Researcher: What surface of the target does the binder cover?

Modeller: The target is an HTH hxlR-type domain-containing protein from Pseudomonadota. The binder, a nanobody, covers a patch of helices and neighbouring loops, with hydrophobic side chains among charged ones. All structures and outcomes here come from computation, not from experiment.

Researcher: The target sequence is: MPCAADRLLRKLWGQWKTHVIYVLGEQQACRFGVLRRRIAGISPKVLTTRLRELEADGLVWREQENSIPPKVTYGLTKAGRAVHAVLKDIEQIDL

The starting nanobody, numbered sequentially along its chain, is: QVKLEESGGGLVQAGGSLRLSCAASGRSLSRYDTGWFRQTPGKERELVAAIELLFGSTHYADSVKGRFTISRDNAKSTVYLQMNSLKPEDTAVYYCAASRPFHADYYWGPGTQVTVSS

In silico complex, binder last:
Amino acid sequence: MPCAADRLLRKLWGQWKTHVIYVLGEQQACRFGVLRRRIAGISPKVLTTRLRELEADGLVWREQENSIPPKVTYGLTKAGRAVHAVLKDIEQIDL
Amino acid sequence: QVKLEESGGGLVQAGGSLRLSCAASGRSLSRYDTGWFRQTPGKERELVAAIELLFGSTHYADSVKGRFTISRDNAKSTVYLQMNSLKPEDTAVYYCAASRPFHADYYWGPGTQVTVSS
């Protein structure tokens, strides 16, 4: 069976996923448009897909408010924040 | 700071090829994710191709898969974009970009014009 680290790395595989986690970790929570503007070159379709994948993997939560127009906010789950901390540690490694 | 400068752009007929180069100065590209973006007037900047350092993966826009190849020569601190089978819709200003891994903040080159005539 794949080890726990391998399973985590598979959840992070995919263009833009670590960038989404990193932005949400630095920003606490934000709207779709904020993520889109922070990640240069990402299309709305791709961002939607990555957010759905991250949500399905338990790293991102999604909340829709009952306002008009509806407000949708994304943030990191407890597991997502742990992953963000790991990414920050990886960044500090002198390679 | 990383400074980036593109070269190799120009006018080419449809079906032709161009190779873009992006030279880095100030810092080596060996510790950066690198990529190529393009922009046409009135449209948002689009990712064309990227090399991610940590996972060793390359990414391409669907519109260029099979025709464009990104590569990097760390010894020369240079990133390349080989563009084959060019189409008029590939006409754009092409930008070289570099970013620390995971960061969404890019260093950008000034851009180079690629024009593909029919």
């Amino acid at each position: 069976m794949p080890c726990a680290a391998d399973r985590l790395l598979r959840k992070l595989w995919g263009q833009w996923k670590t960038h989404v986690i990193y932005v949400l970790g630095e920003q606490q929570a934000c709207r779709f448009g904020v993520l889109r503007r922070r990640i240069a070159g990402i299309s709305p379709k791709v961002l939607t897909t990555r957010l759905r994948e991250l949500e399905a993997d338990g790293l991102v939560w999604r909340e829709q408010e009952n306002s008009i127009p509806p407000k949708v906010t994304y943030g990191l789950t407890k597991a997502g924040r742990a992953v963000h901390a790991v990414l920050k540690d990886i960044e500090q490694i002198d390679l | 700071q990383v400074k980036l400068e593109e070269s190799g752009g120009g006018l080419v007929q449809a079906g032709g090829s161009l190779r873009l180069s992006c030279a880095a100065s100030g810092r080596s590209l060996s510790r950066y994710d690198t990529g190529w973006f393009r922009q046409t007037p009135g449209k948002e900047r689009e990712l064309v191709a990227a090399i991610e350092l940590l996972f060793g993966s390359t990414h391409y826009a669907d519109s260029v898969k099979g025709r464009f190849t990104i590569s990097r020569d760390n010894a020369k601190s240079t990133v390349y974009l080989q563009m084959n089978s060019l189409k008029p819709e590939d006409t754009a200003v092409y930008y070289c970009a570099a970013s620390r891994p995971f960061h969404a903040d890019y260093y950008w080159g000034p851009g180079t014009q690629v024009t593909v005539s029919s």

Each variant is compared with the parent sequence, the best design so far. With the nanobody's Gly56 to Leu, is it predicted to hold onto the target as well as before?

Modeller: Yes, about as well. Neither glycine nor leucine makes a lasting target contact from this CDR2 position, so the extra bulk seems to go unused. The parent keeps Gly56.

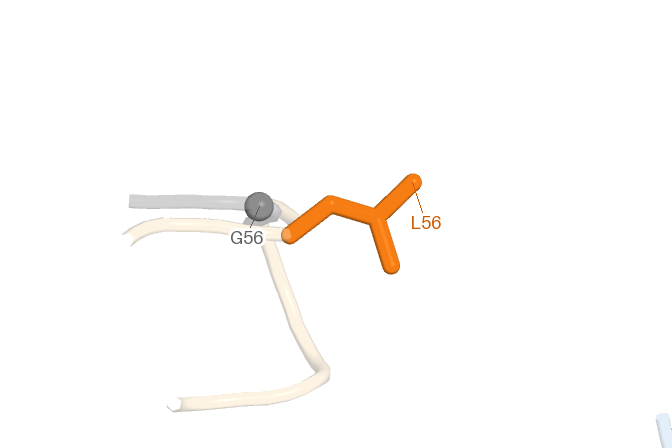
Gly56 to Leu, with the old residue gray and the new one orange; target residues, blue in the close-ups, are too distant to appear here. In every panel, a dashed line is a polar contact in that particular model; a bond that most other predictions lack is treated as absent in the text.

Researcher: Judge the Phe102 to Ile variant: does predicted binding drop?

Modeller: Yes, it drops. Phe102, in CDR3, rests against the target's helical residues Thr18, Tyr22, Leu87 and Ile90. The variant cannot be placed reliably, but a smaller, branched side chain probably fills that space less well than a flat ring.

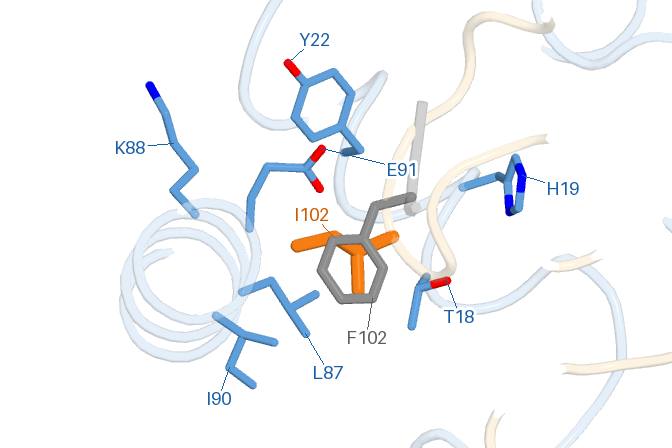
Phe102 to Ile beside the target's Thr18, Tyr22, Leu87 and Ile90.

Researcher: Might His59 to Tyr be expected to bind more poorly?

Modeller: Yes, poorer binding is expected. His59, in CDR2, lies against Gln15 in a target loop. The tyrosine variant's position is uncertain, so I can only suggest that the larger ring fits badly.

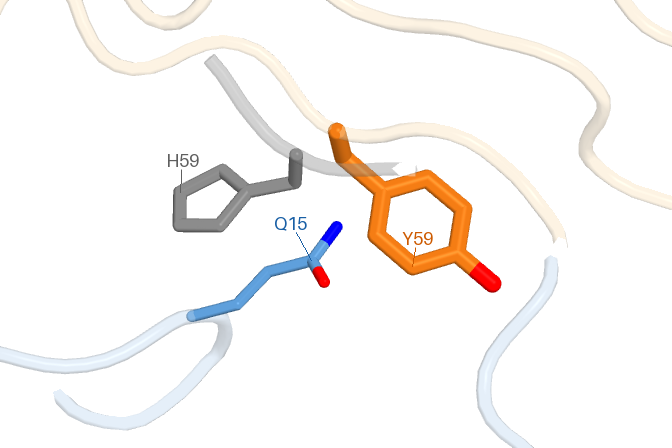
His59 to Tyr beside the target's Gln15.

Researcher: How does Leu54 to Phe fare against the parent sequence?

Modeller: It fares far better in the predictions. Leu54, in CDR2, only grazes the target's Ile90, whereas phenylalanine lies against both Ile90 and Leu95. Neighbouring Phe55 also gains the target's Leu12 and Ile90, although Ser57 leaves the target's Trp13. The larger ring likely buries more hydrophobic surface. This variant becomes the parent.

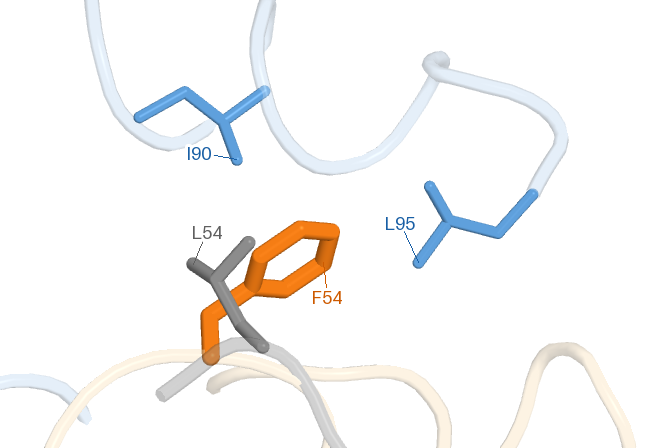
Leu54 to Phe beside the target's Ile90 and Leu95.

Researcher: With Gly56 to Asn and Phe102 to Leu together, does the modelled hold stay as good?

Modeller: No, it is much weaker. Gly56 brushes the target's Trp13 in the parent, while Phe102 meets the same helical cluster as before, plus Glu91. The variant has no dependable placement. Losing the ring is a plausible cause, but the two substitutions cannot be separated.

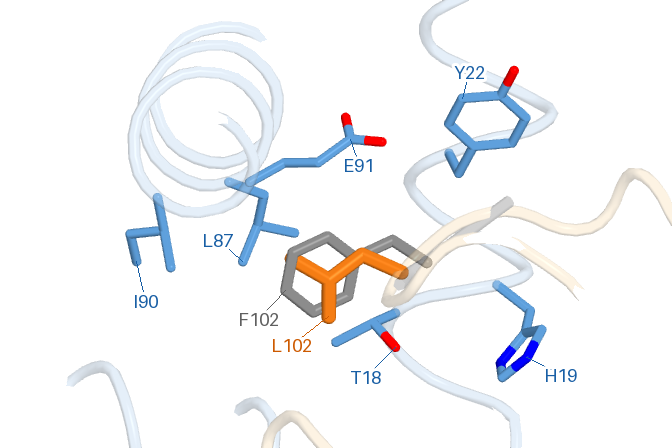
Phe102 to Leu among the target's Thr18, Tyr22, Leu87, Ile90 and Glu91.

Researcher: Judge His59 to Phe: does computed binding fall?

Modeller: Yes, it falls. Phenylalanine touches the target's Gln15 just as histidine does, so the contacts don't explain the loss. Since tyrosine also loses ground, histidine's smaller, polar ring may suit this polar neighbour better.

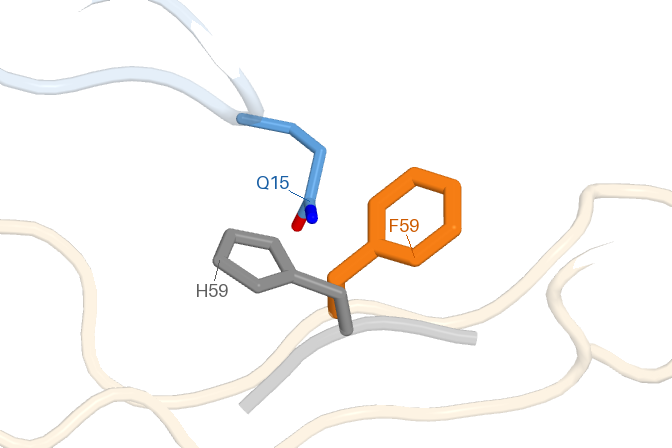
His59 to Phe beside the target's Gln15.

Researcher: Would you expect Phe102 to Gln to bind more poorly?

Modeller: Yes, much poorer binding is expected. The variant's arrangement on the target is unresolved. A flexible, polar amide is presumably a poor replacement for a ring lying against the target's Tyr22, Leu87 and Ile90.

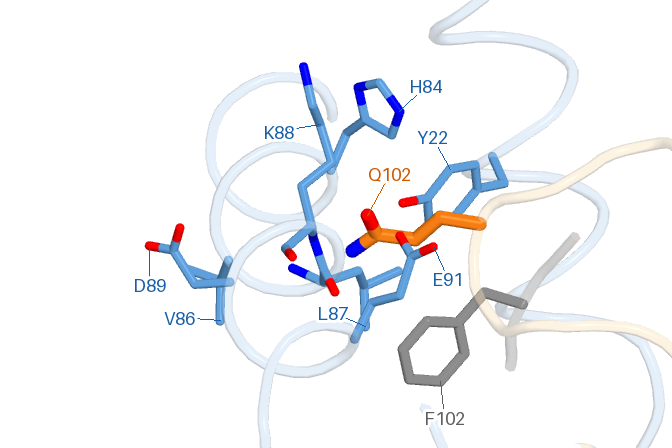
Phe102 to Gln, overlaid on the parent's pose, near the target's Tyr22, Leu87 and Glu91.

Researcher: How does Phe54 to Pro with Phe55 to Tyr compare?

Modeller: It is predicted to fare far worse. In the parent, Phe54 covers the target's Ile90 and Leu95, and Phe55 covers Leu9, Leu12, Thr18, Leu87 and Ile90. No trustworthy pose emerges for the variant. Proline removes a ring and constrains the backbone, while tyrosine brings a hydroxyl into mostly nonpolar surroundings; either could be responsible.

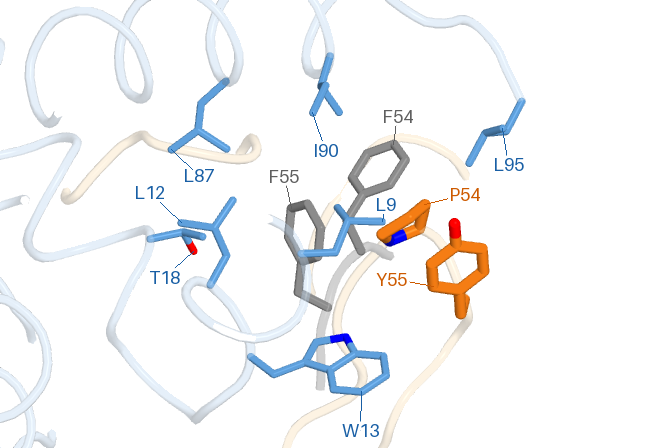
Phe54 to Pro and Phe55 to Tyr, overlaid on the parent's pose, near the target's Leu9, Leu12, Ile90 and Leu95.

Researcher: Does Phe102 to Ile, now on the parent carrying Phe54, hold on as well in the model?

Modeller: No, it holds on far less well. The ring that meets the target's helices is gone, and again the complex is uncertain. The improved CDR2 apparently cannot compensate, and hydrophobic character alone seems insufficient at position 102.

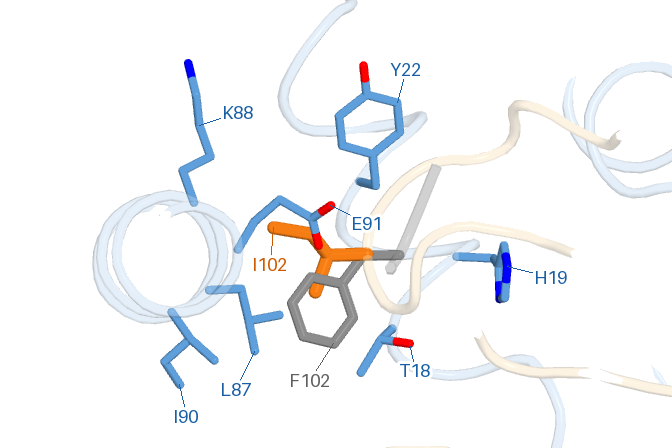
Phe102 to Ile beside the target's Thr18, Tyr22, Leu87, Ile90 and Glu91.

Researcher: Judge Phe55 to Ile: does predicted binding decline?

Modeller: Yes, it declines. Phe55 reaches the target's Leu9, Leu12, Thr18, Leu87 and Ile90, but isoleucine settles against Trp13 alone. It seems too short to span those helices.

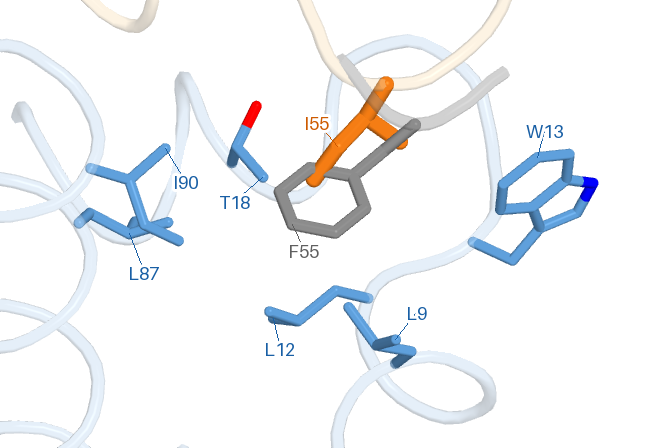
Phe55 to Ile near the target's Leu9, Leu12, Trp13, Thr18, Leu87 and Ile90.

Researcher: Might Gly56 to Leu with Ser57 to Gly be expected to bind more poorly?

Modeller: No, it is expected to bind better. Where Gly56 only skims the target's Trp13, leucine nestles against Trp13 and Gln15. Position 57 has no stable contact either way, and Phe55 and His59 let go of the target's Ile90 and Gln15, respectively. Glycine may free the loop to seat the leucine, but the earlier, neutral Leu56 variant also lacked Phe54, so neither substitution can take sole credit. Both enter the parent.

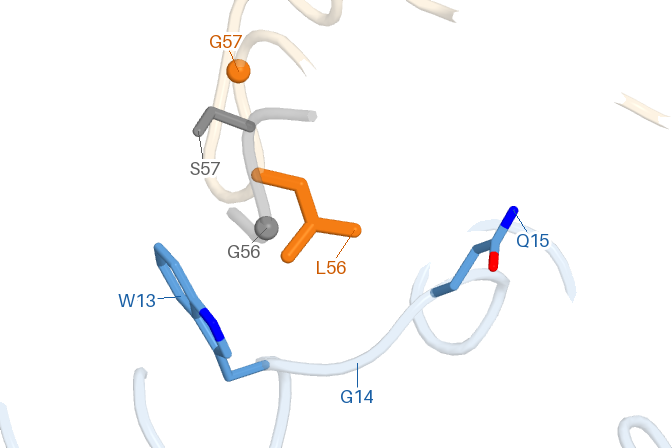
Gly56 to Leu and Ser57 to Gly beside the target's Trp13, Gly14 and Gln15.

Researcher: How does the variant with Arg31 to Asn and Glu52 to Asp fare?

Modeller: It is computed to fare far worse. Arg31, in CDR1, forms a salt bridge with the target's Asp94; asparagine instead hydrogen-bonds to Asp94 and the backbone of Leu95. In CDR2, Glu52 just reaches the target's His19, while the shorter aspartate has no persistent contact. The lost charge pair may matter, though both substitutions could contribute.

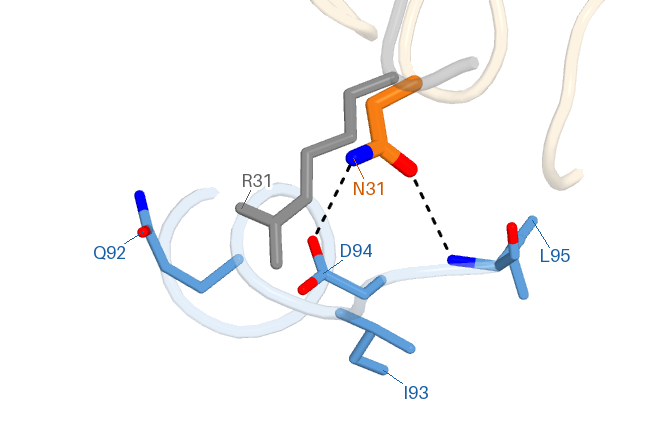
Arg31 to Asn beside the target's Asp94 and Leu95.

Researcher: With Leu56 to Met and Asp105 to Leu, is the predicted hold as good as before?

Modeller: No, it holds on less well. Methionine keeps the target's Trp13 and Gln15 and adds Gly14, and the binder's Pro101 gains contact with the target's Glu91. However, Asp105 in CDR3 has a salt bridge to the target's Arg38, which leucine hardly reaches. That loss may outweigh the added packing, although neither substitution appears alone.

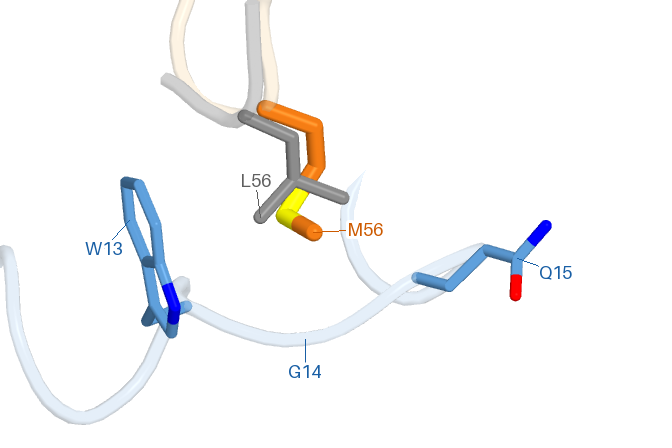
Leu56 to Met beside the target's Trp13, Gly14 and Gln15.

Researcher: Judge Tyr106 to Lys: does modelled binding drop?

Modeller: No, it climbs. Tyr106, in CDR3, rests on Ala40 in a target loop, and lysine only brushes it. The binder's His103 also loses a hydrogen bond to the target's Tyr22, so the contacts don't account for the gain. Lys106 joins the parent.

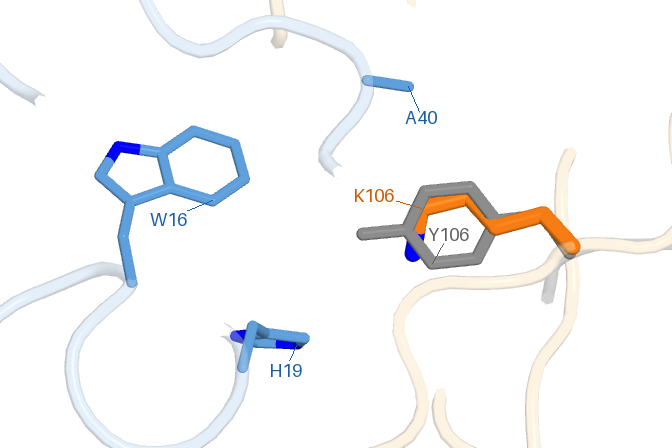
Tyr106 to Lys near the target's Trp16, His19 and Ala40.

Researcher: Should we expect poorer binding from Arg31 to Met?

Modeller: Yes, poorer binding is expected. Methionine still lies against the target's Asp94 but cannot form arginine's salt bridge. Phe55 and His59 regain the target's Leu12 and Gln15, respectively, without making up the difference. This suggests that the charge matters, consistent with the asparagine variant.

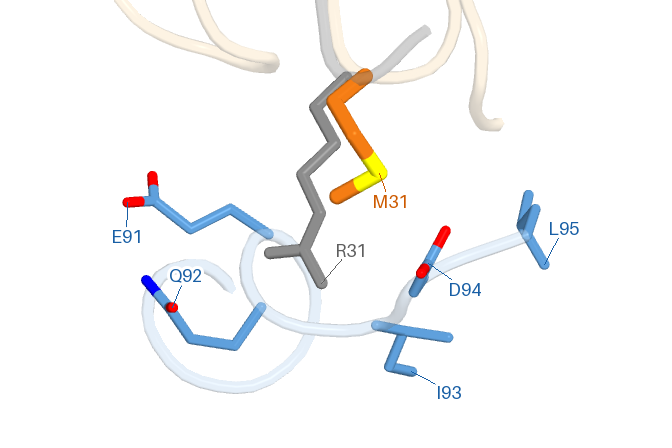
Arg31 to Met near the target's Glu91, Asp94 and Leu95.

Researcher: How does His103 to Pro compare with the parent sequence?

Modeller: It fares far worse in the predictions. His103, in CDR3, leans on the target's Tyr22 and hydrogen-bonds to Glu91. The variant cannot be positioned with confidence. Proline cannot donate that hydrogen bond, and it may also distort the loop next to Phe102.

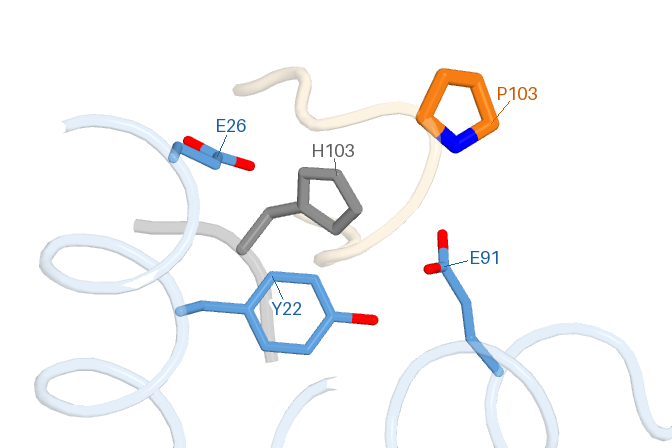
His103 to Pro, overlaid on the parent's pose, near the target's Tyr22, Glu26 and Glu91.

Researcher: Which design is best overall?

Modeller: The one carrying Leu54 to Phe, Gly56 to Leu, Ser57 to Gly and Tyr106 to Lys. It is predicted to bind far better than the starting nanobody, with a confidently modelled interface. Its sequence is: QVKLEESGGGLVQAGGSLRLSCAASGRSLSRYDTGWFRQTPGKERELVAAIELFFLGTHYADSVKGRFTISRDNAKSTVYLQMNSLKPEDTAVYYCAASRPFHADKYWGPGTQVTVSS

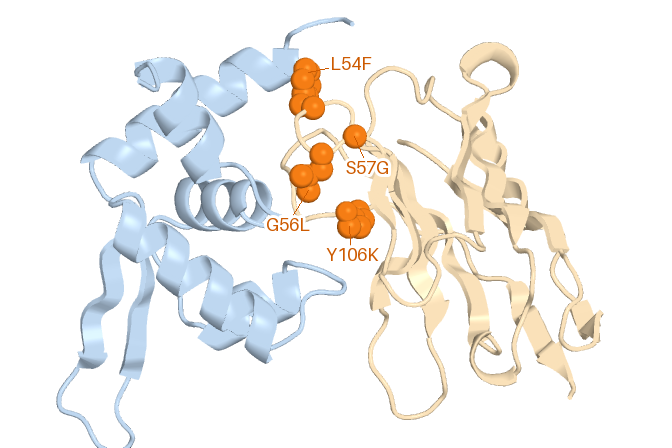
The whole final complex, with the target pale blue, the binder pale orange and the substituted side chains as orange spheres.

Researcher: What does this target want from a binder?

Modeller: The predictions favor phenylalanine at binder positions 54, 55 and 102, covering the mostly hydrophobic surface around the target's Leu9, Tyr22, Leu87, Ile90 and Leu95. They also favor Leu56 against the target's Trp13 and Gln15, together with Gly57, and keeping His59. Lys106 is preferred to tyrosine for reasons that remain unclear.

Around that core, they favor complementary polar partners: the binder's Arg31 for the target's Asp94, His103 for Glu91 and, less certainly, Asp105 for Arg38. The binder's Arg100 pairs with the target's Glu91 and its Glu44 with Arg36, while framework residues Phe37, Leu47 and Trp108 cover the target's loops around Trp16 and Ala40, but none of these is varied.

The predictions argue against trading the phenylalanines for smaller side chains, putting larger rings at 59, removing the charge at 31, or placing proline at 103.